# Designing a minibinder against a Bacillota cupin protein

The target is a cupin domain-containing protein from Bacillota.

Target sequence: MNFFPTPVQLPPTRMDDVYNTKNITDFGATPLVLNIEKATKQNNTFRTVLWTGENLQLTLMNIKPGEEIGLELHSDVDQFIRLESGQGLVQMGDTRERLDFFRVVEAGDSIIIPAGKWHNLKNIGNESITLYSIYAPPEHPFGTVHATKAIADAAEHYKK

Starting binder: DEEFDKNFDPKKGYLFAKGIKKKVKKEKAENPKKFAKGTAAHEAYNIATALTDDVLKAKDTEERKHHVRNLLIFLAQQ

This is the structural model for those sequences.
């Protein structure tokens, strides 16, 4: 009756690899099941792309206290963000000079950012913000990892 | 907005934000139930605090001008 003779050691699940941020890689367009809250809360990088398919991209972010994602827009990409920890200030607007949408966000809140909307998320709390983000369609190159905000900023400056 | 850009004085902007921060801090301390978590006043206090801190921490004139503009836009909505 038992198809696994004792002592059989079961291989670790793919969930273990996702929860170890040192080993997270972009899984690409493969079937994936994970505990997104756990993966998000364990991420220590400013940005790690976790999954990239044809029509959406999932990323993890960690924003240190007093830091921010940075004011930006995505002309053809909608973005969904879910906070799993921390407290932030969201600003959005039709121009970079007129950010007239202001909201405080906390763990459990979602932020929906339409394509072409200027936006920023700033950490106003004492803990890291940990969040996951879905871009539709994909925004970042496959496998992107930015260990810090400074690294992410350097990558963005060449696109201007 | 062009008039704001031409007349912006970063020292006056700094002092303005410092005054706003003191005012909202005093108002919260004097009205703790009004500012309880979950209220509109609590959210407004957190936003005003963050926006004033941005002004106070700004490292150059253009950064301070940007943050003072954000603060003024928020205050006009209140």
């Amino acid at each position: 009756m038992n198809f696994f003779p004792t002592p059989v050691q079961l291989p670790p699940t793919r969930m273990d690899d996702v929860y170890n941020t040192k080993n997270i890689t972009d899984f690409g367009a493969t079937p994936l099941v994970l505990n997104i809250e756990k993966a998000t809360k364990q991420n220590n990088t400013f940005r790690t792309v976790l999954w990239t398919g044809e029509n959406l991209q999932l990323t993890l972010m960690n924003i240190k206290p007093g830091e921010e994602i940075g004011l930006e827009l995505h002309s053809d990409v909608d973005q969904f963000i879910r906070l799993e920890s921390g407290q932030g200030l969201v600003q959005m607007g039709d121009t970079r000079e007129r950010l007239d949408f202001f909201r405080v966000v906390e763990a459990g809140d979602s932020i929906i950012i339409p394509a072409g909307k200027w936006h920023n998320l700033k950490n106003i709390g004492n803990e890291s913000i940990t969040l996951y983000s879905i871009y539709a369609p994909p925004e970042h190159p496959f496998g992107t990892v930015h260990a810090t905000k400074a690294i992410a900023d350097a990558a963005e400056h060449y696109k201007k | 907005d062009e008039e704001f850009d031409k007349n912006f004085d970063p020292k006056k902007g700094y002092l303005f934000a410092k005054g706003i921060k003191k005012k909202v801090k005093k108002e919260k301390a004097e009205n703790p139930k009004k500012f309880a978590k979950g209220t509109a006043a609590h959210e407004a206090y957190n936003i005003a605090t963050a926006l004033t801190d941005d002004v106070l921490k700004a490292k150059d004139t253009e950064e301070r001008k940007h943050h003072v503009r954000n603060l003024l836009i928020f205050l006009a909505q209140q």

All structures and outcomes here are computed predictions, and none has been checked by experiment.

## 1. E43V

If the binder undergoes E43V, its complex with the target is predicted to form less readily. In binder helix 3, E43 forms a salt bridge with target R103, hydrogen-bonds to the backbone of target V104 and rests against that residue. Valine keeps only the packing, so the lost polar contacts probably explain the decline. The starting sequence remains the working design.

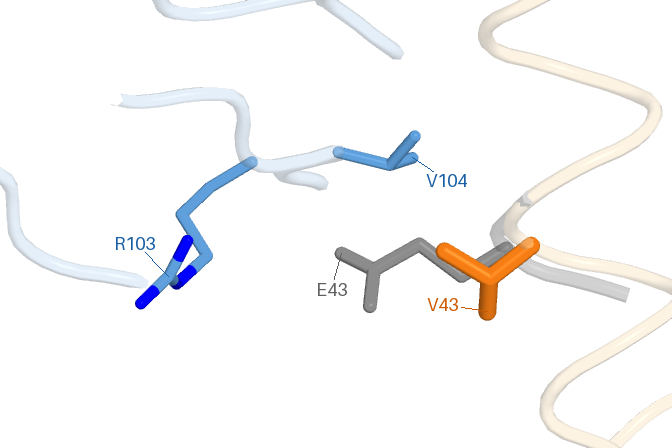
E43V beside target R103 and V104, with the old side chain gray, the new one orange and target residues blue. Here and below, any dashes link polar atoms that lie close in one sampled model; the discussion ignores those that don't recur across predictions.

## 2. N70Q

When you put N70Q into the binder, predicted affinity rises. In helix 4, N70 only grazes target Q91, L99 and F102. Glutamine hydrogen-bonds to the backbone of target loop residues E97 and L99 and lies against L99. Its extra methylene seems to bring the amide within reach of the loop. N70Q joins the working design.

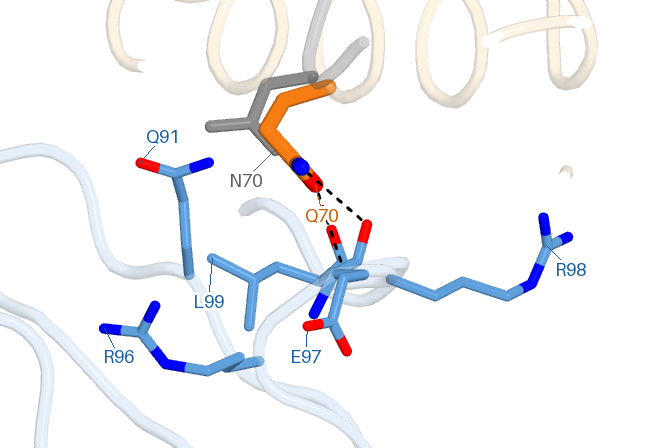
N70Q with target Q91, R96, E97, R98 and L99.

## 3. L51N

For L51N, the predicted effect on binding is strongly unfavorable. L51, in helix 3, sits against target F102, whereas the mutant cannot be placed on the target with confidence. A polar amide is probably a poor substitute for leucine beside this aromatic ring, though there are no reliable new contacts to examine. L51 stays.

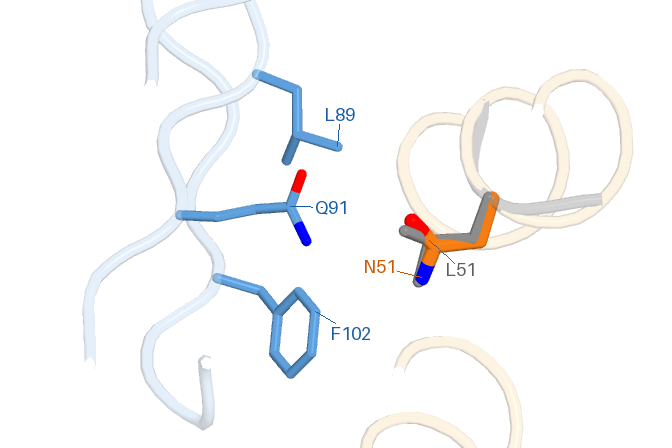
L51N, laid onto the earlier design's pose, with target L89, Q91 and F102.

## 4. E43Y

With E43Y, the complex is expected to form about as readily as with the working design. Tyrosine still touches target V104 but gives up glutamate's hydrogen bond to its backbone. Elsewhere, binder K37 gains a salt bridge with target E106, which may offset that loss. The mutation is not kept.

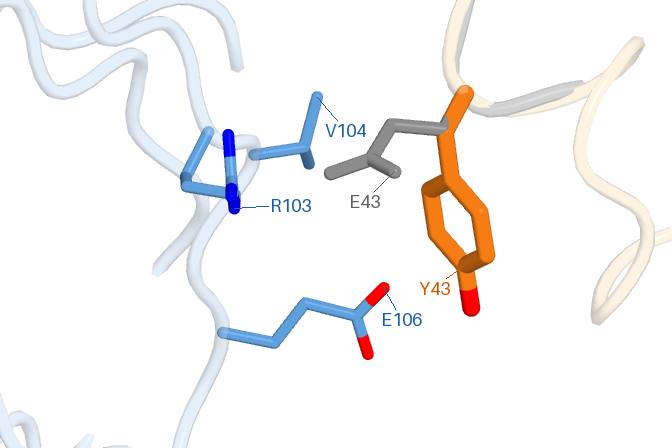
E43Y with target R103, V104 and E106.

## 5. I73K

Put I73K into the binder, and modelled affinity falls sharply. From helix 4, I73 fits against target R98, D100 and F102. Lysine retains the packing with F102 alone and brings a positive charge close to R98. Repulsion and lost packing probably both contribute, and a new salt bridge from binder D1 to target R98 does not rescue the mutant. I73 stays.

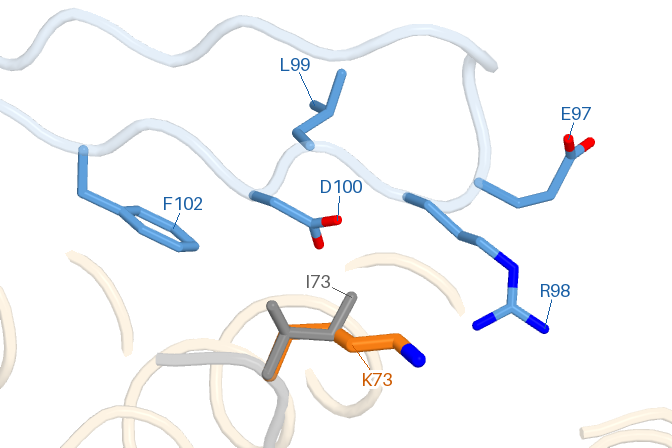
I73K with target E97, R98, L99, D100 and F102.

## 6. F74E

The computed effect of F74E on binding is severely unfavorable. F74, in helix 4, leans on target F102; with glutamate there, no dependable bound arrangement emerges. A likely reason is that the mutation removes an aromatic partner and substitutes a charge that is costly to shield from water. The working design keeps F74.

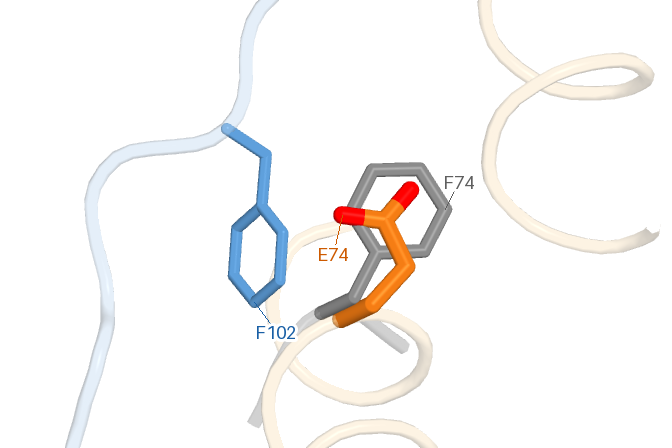
F74E with target F102.

## 7. I47V

If the binder takes on I47V, the complex is predicted to form less readily. I47, in helix 3, spans the target strand residues L89, F102 and V104. Valine, one carbon smaller, still meets L89 and F102 but no longer reaches V104. Hydrophobic character alone appears insufficient here without the length to cover the patch. I47 is retained.

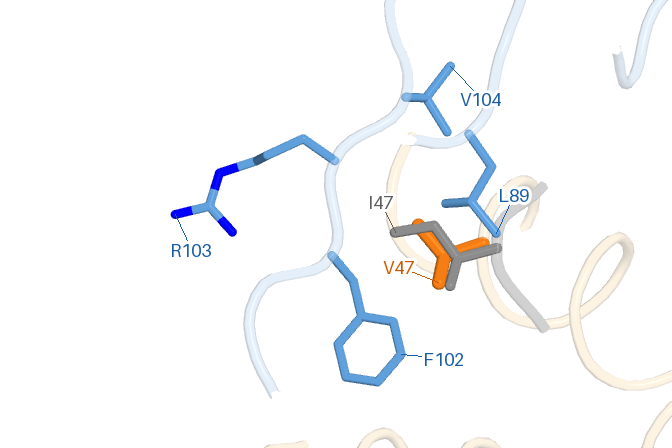
I47V with target L89, F102, R103 and V104.

## 8. E43H

When you introduce E43H, predicted affinity falls. Histidine lies against target R103 and V104 but lacks glutamate's hydrogen bond to the V104 backbone. Valine and tyrosine also lose that bond, and only the tyrosine mutant, with its added salt bridge elsewhere, holds level. This suggests that packing alone does not replace the bond. E43 stays.

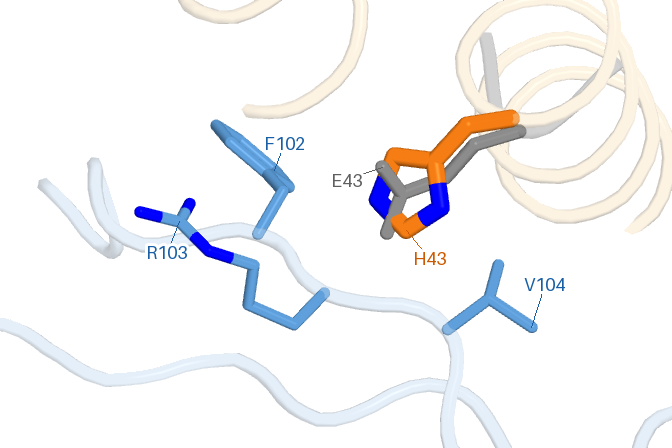
E43H with target F102, R103 and V104.

## 9. L51M

L51M has an unfavorable predicted effect on binding. Both leucine and methionine touch target F102 from helix 3, so the contacts do not explain the difference. Possibly the more flexible methionine pays a higher price to settle into place. Leucine is kept.

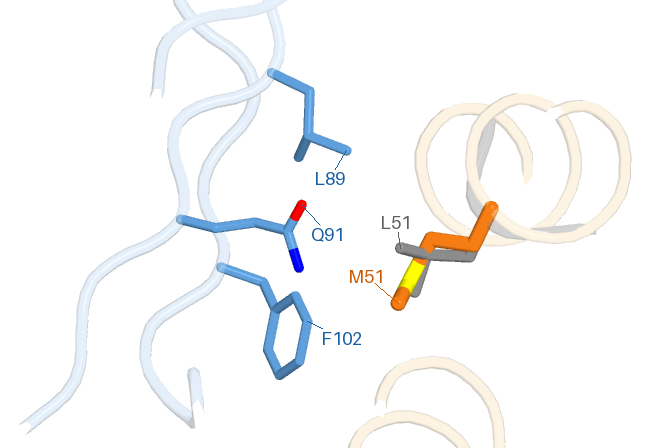
L51M with target L89, Q91 and F102.

## 10. F35Y

If the binder undergoes F35Y, the complex is expected to form about as readily as before. Neither ring makes lasting contact with the target from this binder loop, so the added hydroxyl presumably has no partner across the interface. The working design is unchanged.

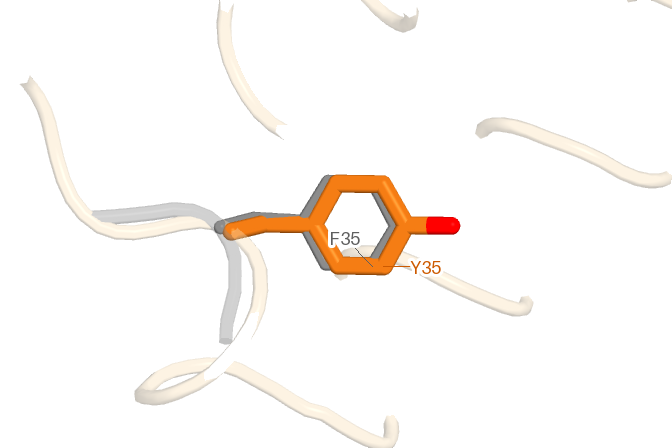
F35Y, with no target residue close enough to draw.

## 11. D53N

With D53N in the binder, computed affinity holds roughly steady. Although position 53 belongs to helix 3, which carries several interface residues, neither aspartate nor asparagine engages the target consistently. The charge here seems to matter little, and D53 is left in place.

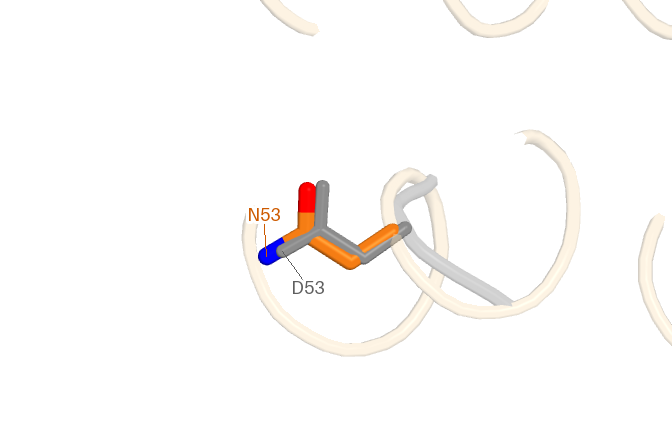
D53N, with no target residue near enough to show.

## 12. F74Y

For F74Y, the predicted effect on binding is essentially neutral. Tyrosine rests against target F102, as phenylalanine does. Set beside F74E, this suggests that the position tolerates a polar hydroxyl provided the ring remains. The mutation is not carried forward.

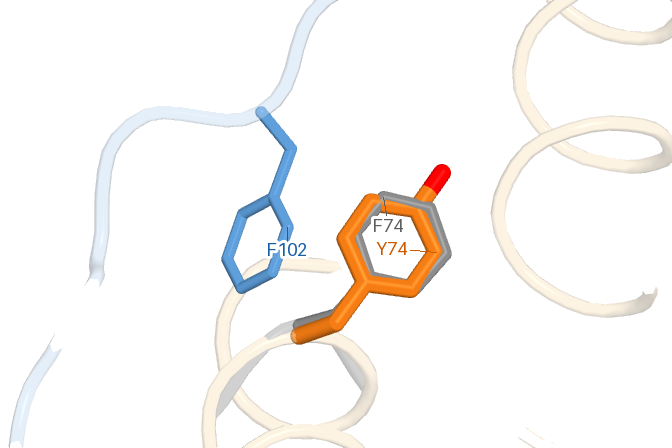
F74Y with target F102.

## 13. N46L

Once the binder carries N46L, the complex is predicted to form more readily. N46, in helix 3, only brushes target Q87, V104 and I124. Leucine settles against V104, plausibly extending the hydrophobic contact that neighboring binder I47 already makes there. The working design now contains N46L+N70Q.

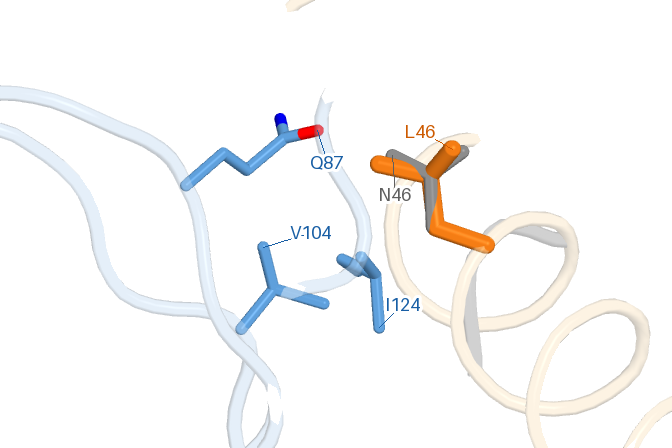
N46L with target Q87, V104 and I124.

## 14. H66Q

When you add H66Q, modelled affinity stays about level. In helix 4, H66 scarcely reaches target R96. Glutamine lies against target E97 and hydrogen-bonds to its backbone, but binder Q70 loses its own bond to that backbone. One interaction appears to be traded for another, so a new contact must be judged together with its neighbors. H66 stays.

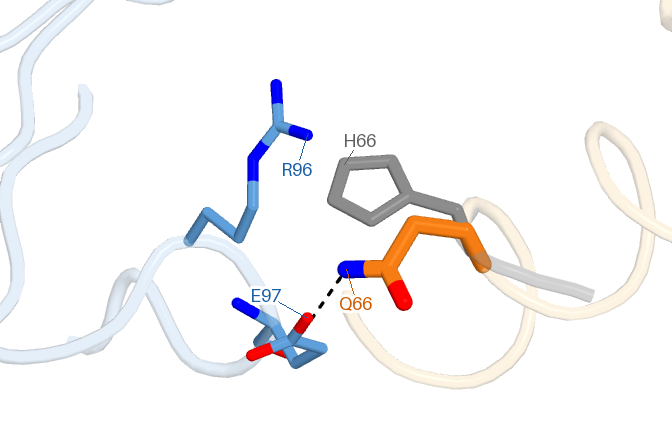
H66Q with target R96 and E97.

## 15. I20V

The computed effect of I20V on binding is negligible. Neither side chain has a stable target contact from helix 2. The salt bridge between binder E43 and target R103 disappears in this mutant, which hints that this bridge matters less than the hydrogen bond from E43 to the target backbone. I20 is retained.

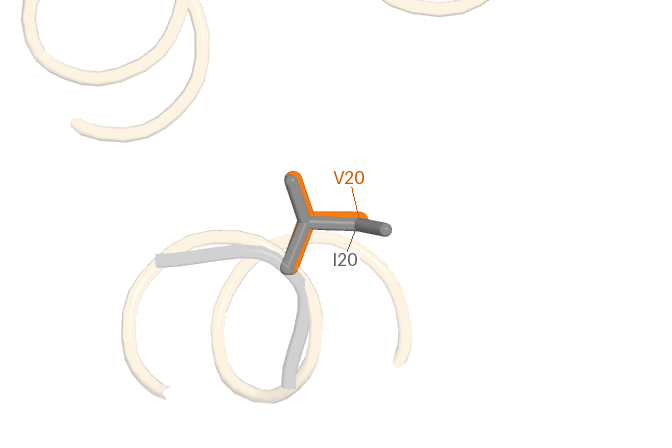
I20V, with no target residue within drawing range.

## 16. V55A

If the binder undergoes V55A, the complex is expected to form about as readily as with the working design. Neither valine nor alanine keeps contact with the target from this helix 3 position, which probably explains why trimming it is tolerated. The mutation is not adopted.

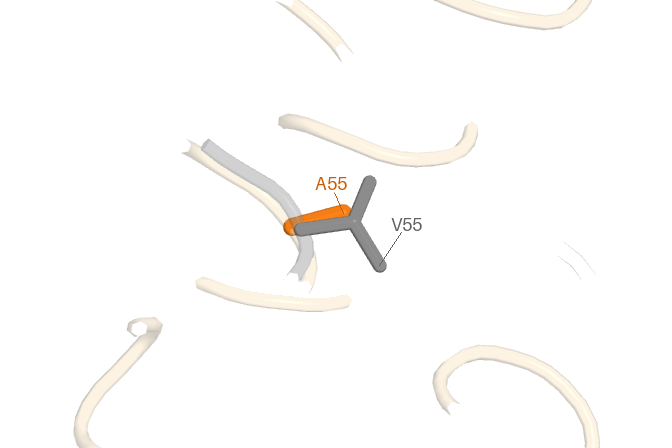
V55A, with no target residue close enough to appear.

## What this target wants from a binder

The best design overall is N46L+N70Q. It is predicted to bind better than the starting design, and its interface is modelled with confidence.

Final binder: DEEFDKNFDPKKGYLFAKGIKKKVKKEKAENPKKFAKGTAAHEAYLIATALTDDVLKAKDTEERKHHVRQLLIFLAQQ

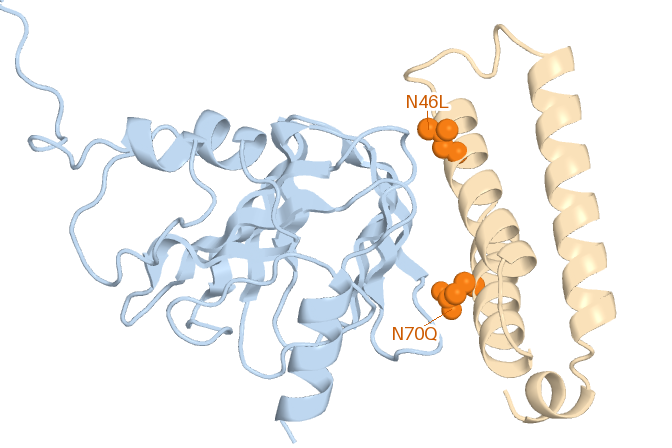
The whole final complex, with the target pale blue, the binder pale orange and the N46L+N70Q side chains as orange spheres.

The predictions favor hydrophobic cover, supplied by binder helices 3 and 4, over the target strand residues L89, F102 and V104. Binder I47, L51, I73 and F74 gather around F102, while L46 joins I47 on V104. Among the residues tried, the preferences are leucine at 46 and 51, isoleucine at 47 and 73, and phenylalanine or tyrosine at 74.

Around this patch, the predictions favor polar side chains long enough to hydrogen-bond to the target backbone: binder E43 to target V104, and binder Q70 to target E97 and L99. Binder Q77 also bonds to the backbone of target D100 and touches F102, binder D54 forms a salt bridge with target K122, and binder R69 rests against target E97, although no mutant tests these positions.

Above all, the predictions argue against asparagine at binder position 51 or glutamate at 74, both facing target F102, and against lysine at 73, near target R98. Shortening binder I47, exchanging L51 for methionine, or replacing E43 with valine or histidine carries a smaller but clear predicted cost.